Engineer: The target is a bacterial FMN-binding domain protein.

Target sequence: MRYAGLLLLVCGWMLAPAGRAQDQVFLTPEEALAEVFPEGRYFQHDTLRFSPEELEAAKQALRRTEPLDSMLVVTRVYNAEGQFLGYAVITEELGKHRPITFIVGVRPDFSVEKVAVMVYRESHGGQVRLPRFLYQYRGKTLRDPIQTHRDIVNVSGATISVNSLNRGIKKVLYFVTTHYQKHPPQLTYHPN

Starting binder: MLSDEELFRWWLEQAQRLERYVESKGIDKPVKVRVKSPDGREVELYYFKGGRVSITLTDSELRR

Structure prediction before any mutation:
């Protein structure tokens, strides 16, 4: 296992964890990539590593008090023609008691393309995986509140899980936006 | 010495070569291959379902 944590393919995320029937696995990592970028063909996985200074800035910008991971895997996605489709991030946020694992697809302009829940580990609140609810995130950017009862309509009985997704989506937008504005990827490639 | 564009072109070429190899041999399971980039980095290519290829660089800090 060489890239522990990368795509969470092999370890804790496995995101189909070795856990028991109580975890509902809806999407493997490969299925999640296809869900948010159906035309994706080529995937370059970048491991972003953050300094303590960068982590502190992120905590302040995101209004979070808990430690943030010093590492984030971001996948750059390209279609069969080599055109850049955007970024994909698989991440977790604590729900009521256990993590929710989900993928965030981000457009080249740093707006949300699509969000999908991959693993849900609670008995209640699973309605957050409904496409009708998740569609609300499409087009959101770091400039949007992404807050329940502001720009995100809640799901009855799932408020904690909705808030968890909001935090995770804002986190992804923050790190992807701040990093790739400084380090733009190759956007268009025309092979001969 | 290679620019970011040159590394990307090399990467895409390797992914396409692996894709063609897998398809030409009729391989129906995931395939992992390790190659060395022109600038000496270890790179892992991973062919998986749907004819998709991922690549992992040992250093994902893309330069400015």
């Amino acid at each position: 296992m060489r890239y522990a944590g990368l795509l969470l393919l092999v370890c804790g995320w496995m995101l189909a964890p070795a856990g028991r029937a109580q975890d509902q696995v809806f999407l493997t990592p490969e299925e999640a990539l296809a869900e948010v970028f159906p035309e994706g063909r080529y995937f370059q996985h970048d491991t972003l590593r953050f300094s303590p200074e960068e982590l502190e800035a992120a905590k302040q910008a995101l209004r979070r008090t808990e430690p943030l991971d010093s590492m984030l895997v971001v996948t750059r996605v390209y279609n069969a023609e080599g055109q850049f489709l955007g970024y994909a991030v698989i991440t977790e946020e604590l729900g009521k008691h256990r993590p929710i694992t989900f993928i965030v697809g981000v457009r080249p302009d740093f707006s949300v393309e699509k969000v999908a829940v991959m693993v849900y580990r609670e008995s209640h609140g699973g309605q957050v995986r409904l496409p009708r609810f998740l569609y609300q995130y499409r087009g959101k950017t770091l400039r949007d509140p992404i807050q329940t009862h502001r720009d995100i309509v809640n799901v009855s009985g799932a408020t904690i899980s909705v808030n968890s997704l909001n935090r995770g989506i804002k986190k992804v937008l923050y790190f992807v936006t701040t990093h790739y504005q400084k380090h733009p990827p190759q956007l268009t490639y025309h092979p001969n | 010495m290679l620019s970011d564009e040159e590394l990307f072109r090399w990467w895409l070429e390797q992914a396409q070569r692996l894709e063609r190899y897998v398809e030409s041999k009729g391989i129906d399971k995931p395939v992992k291959v390790r190659v060395k980039s022109p600038d000496g980095r270890e790179v892992e290519l991973y062919y998986f379902k749907g004819g998709r290829v991922s690549i992992t660089l040992t250093d994902s800090e893309l330069r400015r």

All structures and outcomes here come from computational prediction, not from an assay. How does the binder mutant V53L/I55S fare?

Analyst: It scores below the starting design, which remains the running best. In the binder's third strand, Val53 gains bulk and Ile55 becomes small and polar. Neither design has a reliable pose on the target, so contacts cannot explain the drop.

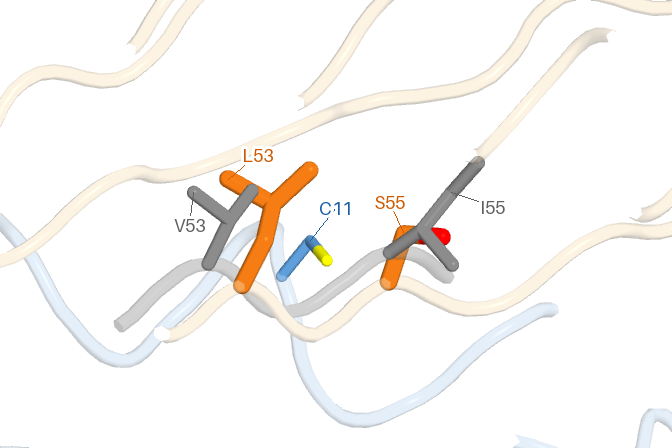
V53L/I55S with target Cys11, the old binder overlaid on the new pose; old side chains are gray, new ones orange and target residues blue. The close-ups each come from a single predicted structure, whose polar contacts are dashed; the text counts only contacts that most of the models share.

Engineer: What about F8L/V53L?

Analyst: This mutant is predicted to bind more weakly. The binder's first helix loses an aromatic ring while its third strand again takes leucine. The placement stays uncertain, and neither replacement can be blamed alone.

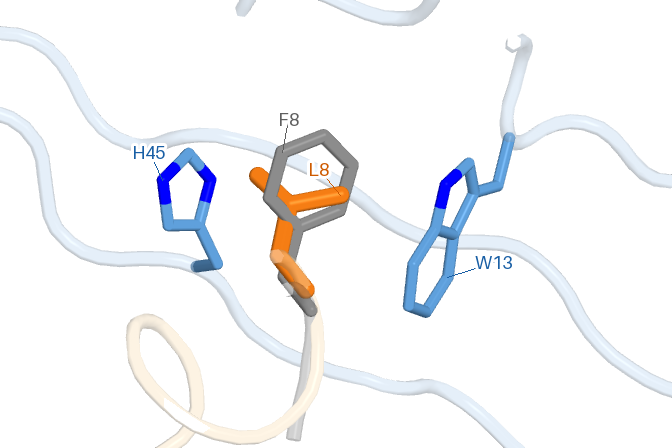
F8L with target Trp13 and His45, the old binder overlaid on the new pose.

Engineer: And R52L?

Analyst: It scores below the running best. A positive, hydrogen-bonding side chain in the third strand becomes hydrophobic, though no dependable pose shows what that costs.

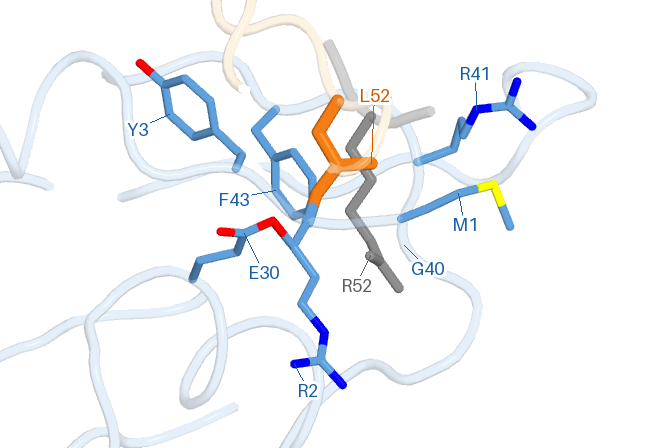
R52L with target residues including Gly40, Arg41 and Phe43.

Engineer: What does V53E/T58R do?

Analyst: Weaker binding is predicted. The binder gains a negative charge in its third strand and a positive one in the following loop, with no trustworthy contacts for either.

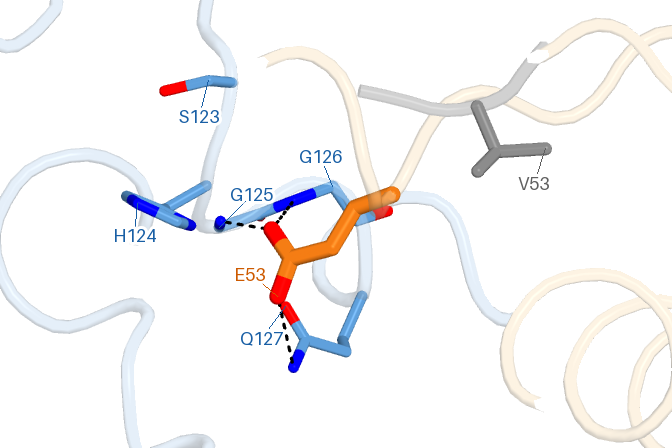
V53E with target Ser123 through Gln127, the old binder overlaid on the new pose.

Engineer: How about R52K?

Analyst: It scores about level with the running best and is not kept. Lysine preserves the positive charge, but the binder's placement remains unresolved.

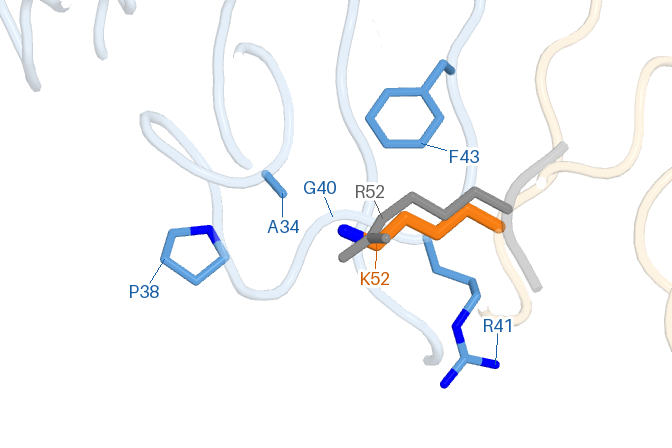
R52K with target residues including Pro38, Gly40 and Phe43.

Engineer: And T56D/T58L?

Analyst: Predicted binding is essentially unchanged, so neither is kept. A strand threonine becomes acidic and a loop threonine hydrophobic, without settling where the binder sits.

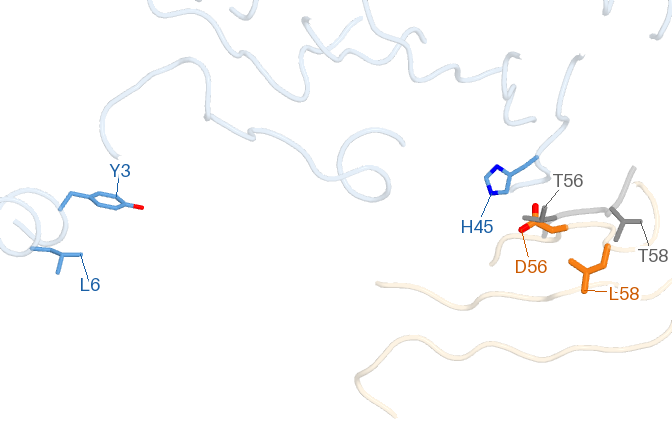
T56D/T58L with target Tyr3, Leu6 and His45.

Engineer: What happens with R34Q/F48H?

Analyst: It roughly ties the running best and is set aside. The binder's first strand loses a charge and its second takes a smaller, more polar ring. The pose is still doubtful.

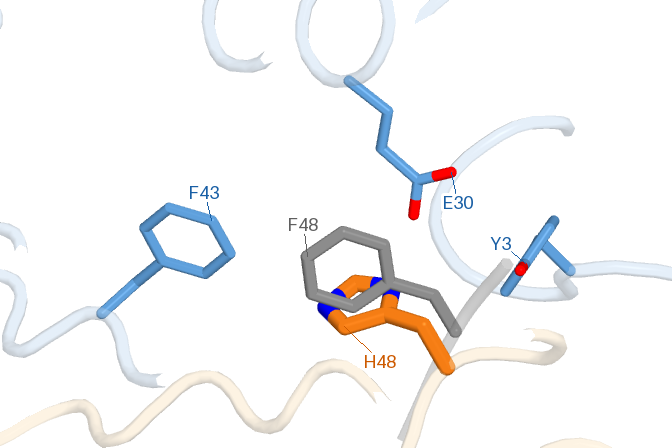
F48H with target Tyr3, Glu30 and Phe43.

Engineer: How does F8D/E42D compare?

Analyst: It is predicted to bind more weakly. Binder Phe8 gives way to a small acid that suits helices poorly, and Glu42 in the second strand shortens. No reliable contacts tell which matters.

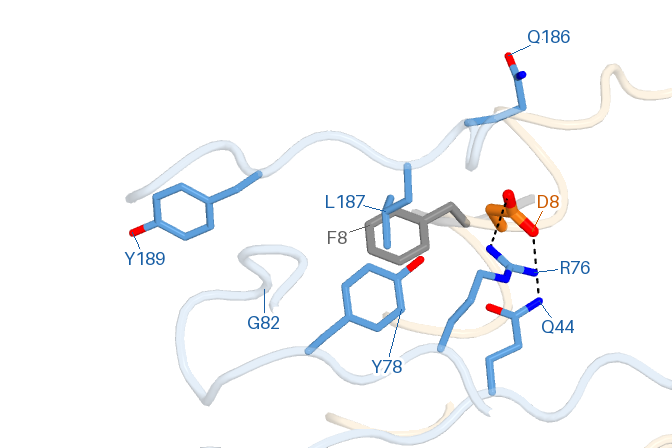
F8D with target residues including Gln44, Tyr78, Gln186 and Tyr189.

Engineer: And E19A/V53I?

Analyst: It scores about the same, leaving the starting design as the running best. Removing a charge from the first helix and enlarging the strand valine yields no convincing pose.

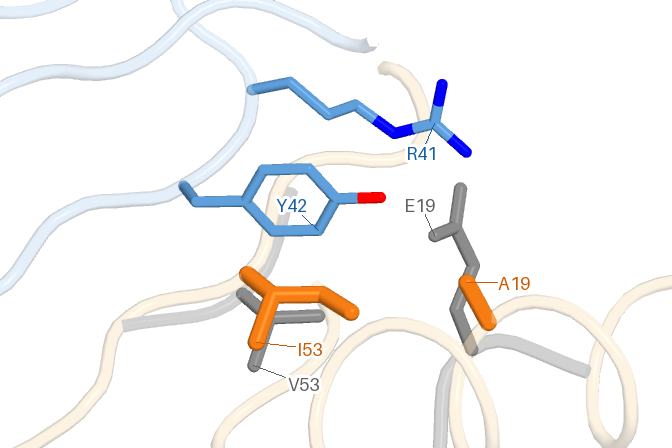
E19A/V53I with target Arg41 and Tyr42.

Engineer: What about W11Q?

Analyst: This mutant is predicted to bind more tightly and becomes the running best. The binder now has a credible pose, with Gln11 in its first helix hydrogen-bonding to target Gln44. A flexible amide probably suits that polar partner better than bulky tryptophan does.

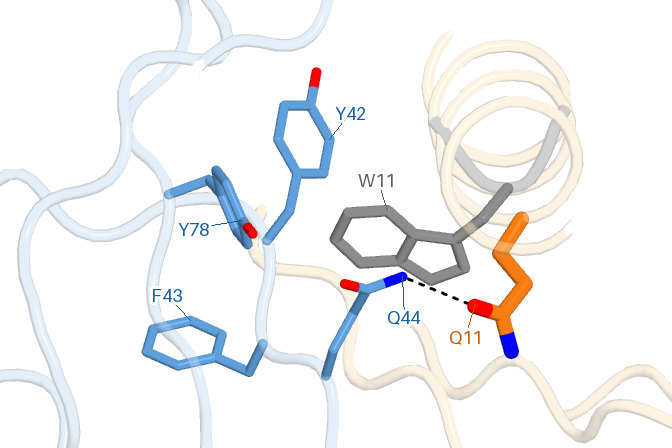
W11Q with target Tyr42, Phe43, Gln44 and Tyr78.

Engineer: On that background, what does L12Y/R52E do?

Analyst: It scores far below the running best. Binder Leu12 rests against target Tyr42 and Tyr189, while binder Arg52 lies on target Phe43 and hydrogen-bonds to the backbone of Pro38 and Gly40. The mutant has no reliable pose. Glutamate cannot donate those bonds and tyrosine may crowd its neighbors, so either could be responsible.

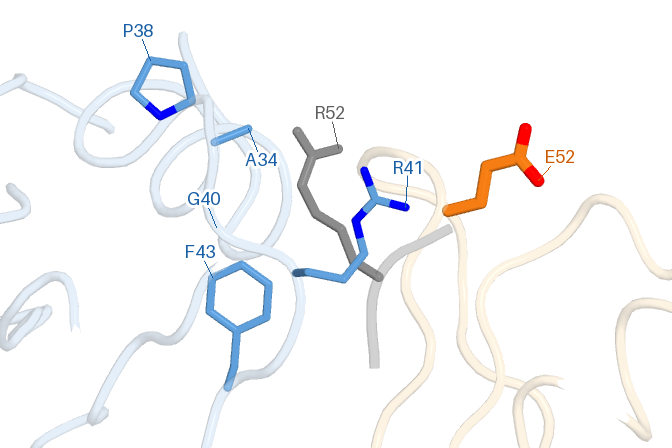
R52E overlaid on the earlier pose, with target residues including Pro38, Gly40 and Phe43.

Engineer: And E13A/F48N?

Analyst: Much weaker binding is predicted. Binder Glu13 only grazes target Tyr189, whereas binder Phe48 sits against target Glu30 and Phe43. The mutant's placement is uncertain. Losing the ring seems the likelier cause, though this pair does not isolate it.

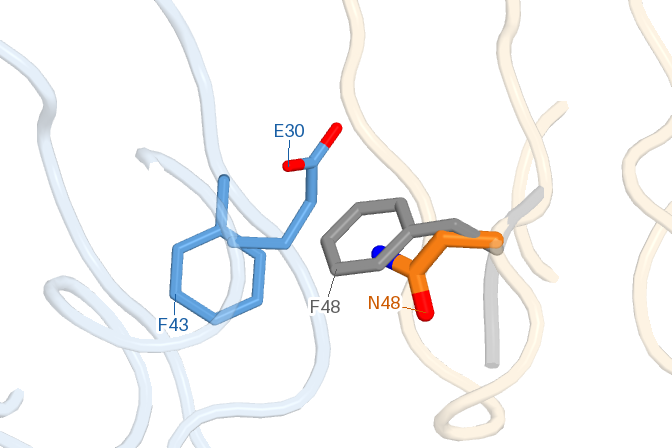
F48N overlaid on the earlier pose, with target Glu30 and Phe43.

Engineer: What about F48K alone?

Analyst: It also scores far below the running best, and the pose becomes unreliable. Lysine could in principle pair with target Glu30, but charge apparently cannot replace the ring's packing against that residue and Phe43.

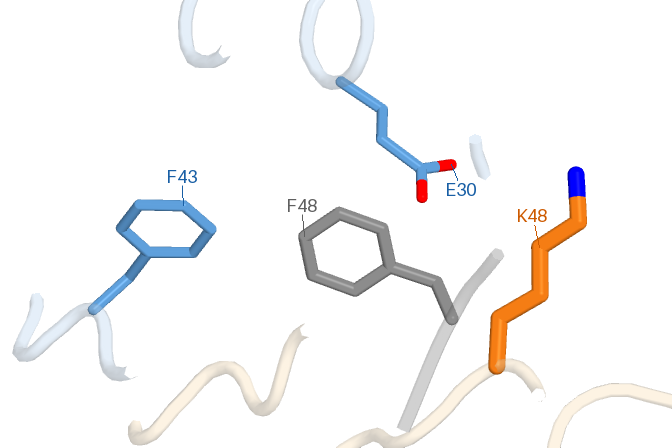
F48K with target Glu30 and Phe43.

Engineer: How does F48Y/I55T fare?

Analyst: It is predicted to bind more weakly, with no settled pose. Tyrosine adds a hydroxyl to the ring that meets target Glu30 and Phe43. In the running best, binder Ile55 pairs its backbone with target Phe43 and His45 and touches Gln44. Threonine could keep those backbone bonds but offers less hydrophobic surface. Either replacement may be the cause.

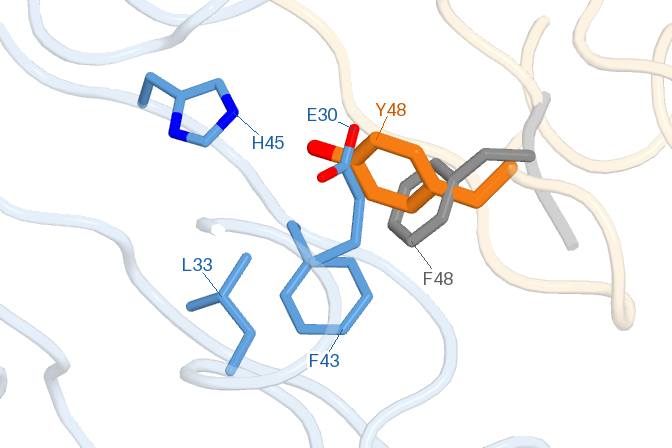
F48Y with target Glu30, Leu33, Phe43 and His45.

Engineer: And R52K, now alongside W11Q?

Analyst: It scores about level, so arginine stays. Binder Lys52 keeps the contact with target Phe43 and the hydrogen bond to the Gly40 backbone. The bond to target Pro38 disappears, suggesting that it is dispensable.

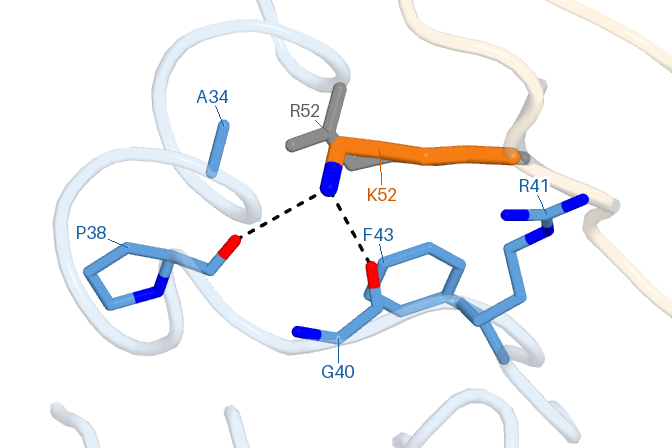
R52K with target Ala34, Pro38, Gly40, Arg41 and Phe43.

Engineer: What does T58L do by itself?

Analyst: It scores above the running best and is carried forward. Neither threonine nor leucine at this loop position touches the target consistently, and binder Glu19 stops packing against target Tyr42. The contacts do not explain the gain.

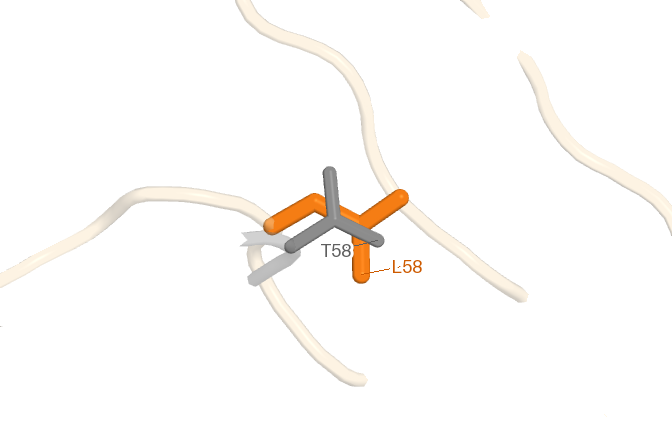
T58L, with no target residue near enough to draw.

Engineer: How about L12M/E19L?

Analyst: This mutant is predicted to bind far more tightly and becomes the running best. Binder Met12 keeps leucine's contacts with target Tyr42 and Tyr189 and also reaches Tyr78. Binder Leu19 trades glutamate's salt bridge to target Arg41 and hydrogen bond to Tyr42 for packing against Tyr42.

Elsewhere, binder Gln16 gains packing and a hydrogen bond with target Tyr189, binder Glu13 loses its bond to that residue, and binder Val53 stops packing against target Tyr42. Flexible methionine and nonpolar leucine plausibly fit this aromatic patch better, but their contributions cannot be separated.

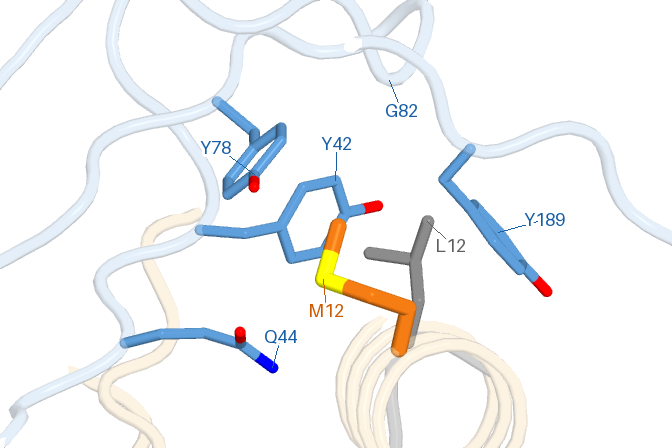
L12M with target residues including Tyr42, Tyr78 and Tyr189.

Engineer: And R52L on this background?

Analyst: It scores far below the running best. Binder Leu52 still touches target Phe43 and adds Arg41, but cannot hydrogen-bond to the Gly40 backbone. Binder Val53 regains its contact with target Tyr42, yet binder Gln16 loses its bond to target Tyr189, and binder Tyr46 loses both bonding and packing with target Glu30. Since lysine is tolerated, a long, positive hydrogen-bond donor here may help seat the wider interface.

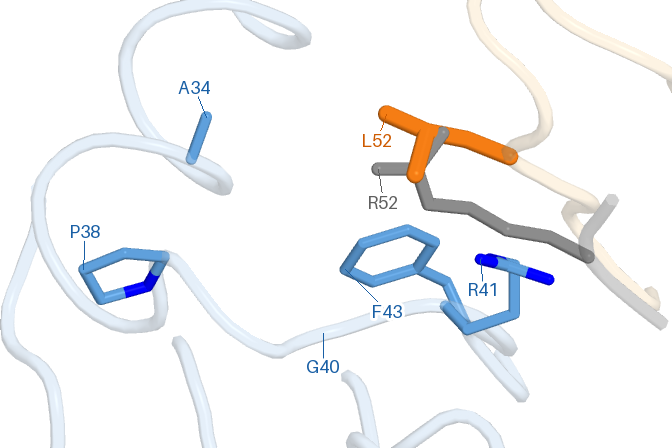
R52L with target Ala34, Pro38, Gly40, Arg41 and Phe43.

Engineer: Which design is best overall?

Analyst: The mutant carrying W11Q/L12M/E19L/T58L, which has a confidently modelled interface and is predicted to bind far more tightly than the start.

Its sequence: MLSDEELFRWQMEQAQRLLRYVESKGIDKPVKVRVKSPDGREVELYYFKGGRVSITLLDSELRR

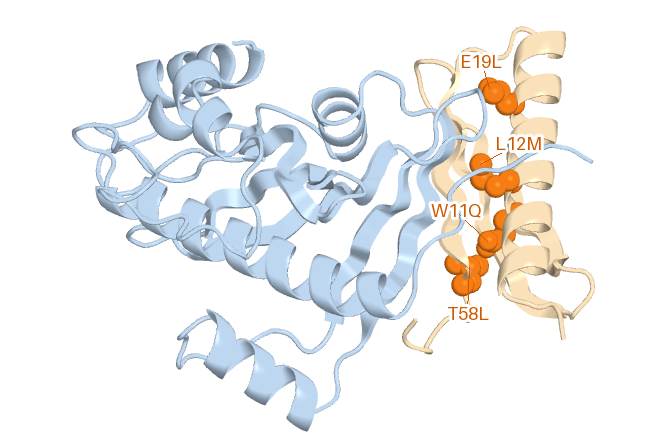
The whole final complex, with the target pale blue, the binder pale orange and the side chains of W11Q/L12M/E19L/T58L as orange spheres.

Engineer: What does this target want from a binder?

Analyst: The predictions favor a helix covering the target's tyrosines and a strand pairing with its backbone. On the binder's helix, that means aromatic Phe8 against target Gln44, Tyr78, Gln186 and Tyr189, and an amide at binder position 11 to bond with target Gln44. Nonpolar side chains at binder positions 12 and 19, favored as a pair, cover target Tyr42, while binder Gln16 bonds to target Tyr189.

On the sheet, binder Val53 and Ile55 make backbone hydrogen bonds along target Arg41, Phe43 and His45, supported by bonds from binder Ser54 and Tyr46 to target His45 and Glu30, respectively. The predictions favor phenylalanine at binder position 48 and arginine or lysine at 52 to reach the backbone of target Gly40.

They disfavor tryptophan at binder position 11, lysine at 48 and leucine at 52. Removing the ring at 8 or putting a small polar residue at 55 also looks unfavorable, though that evidence comes only from paired replacements.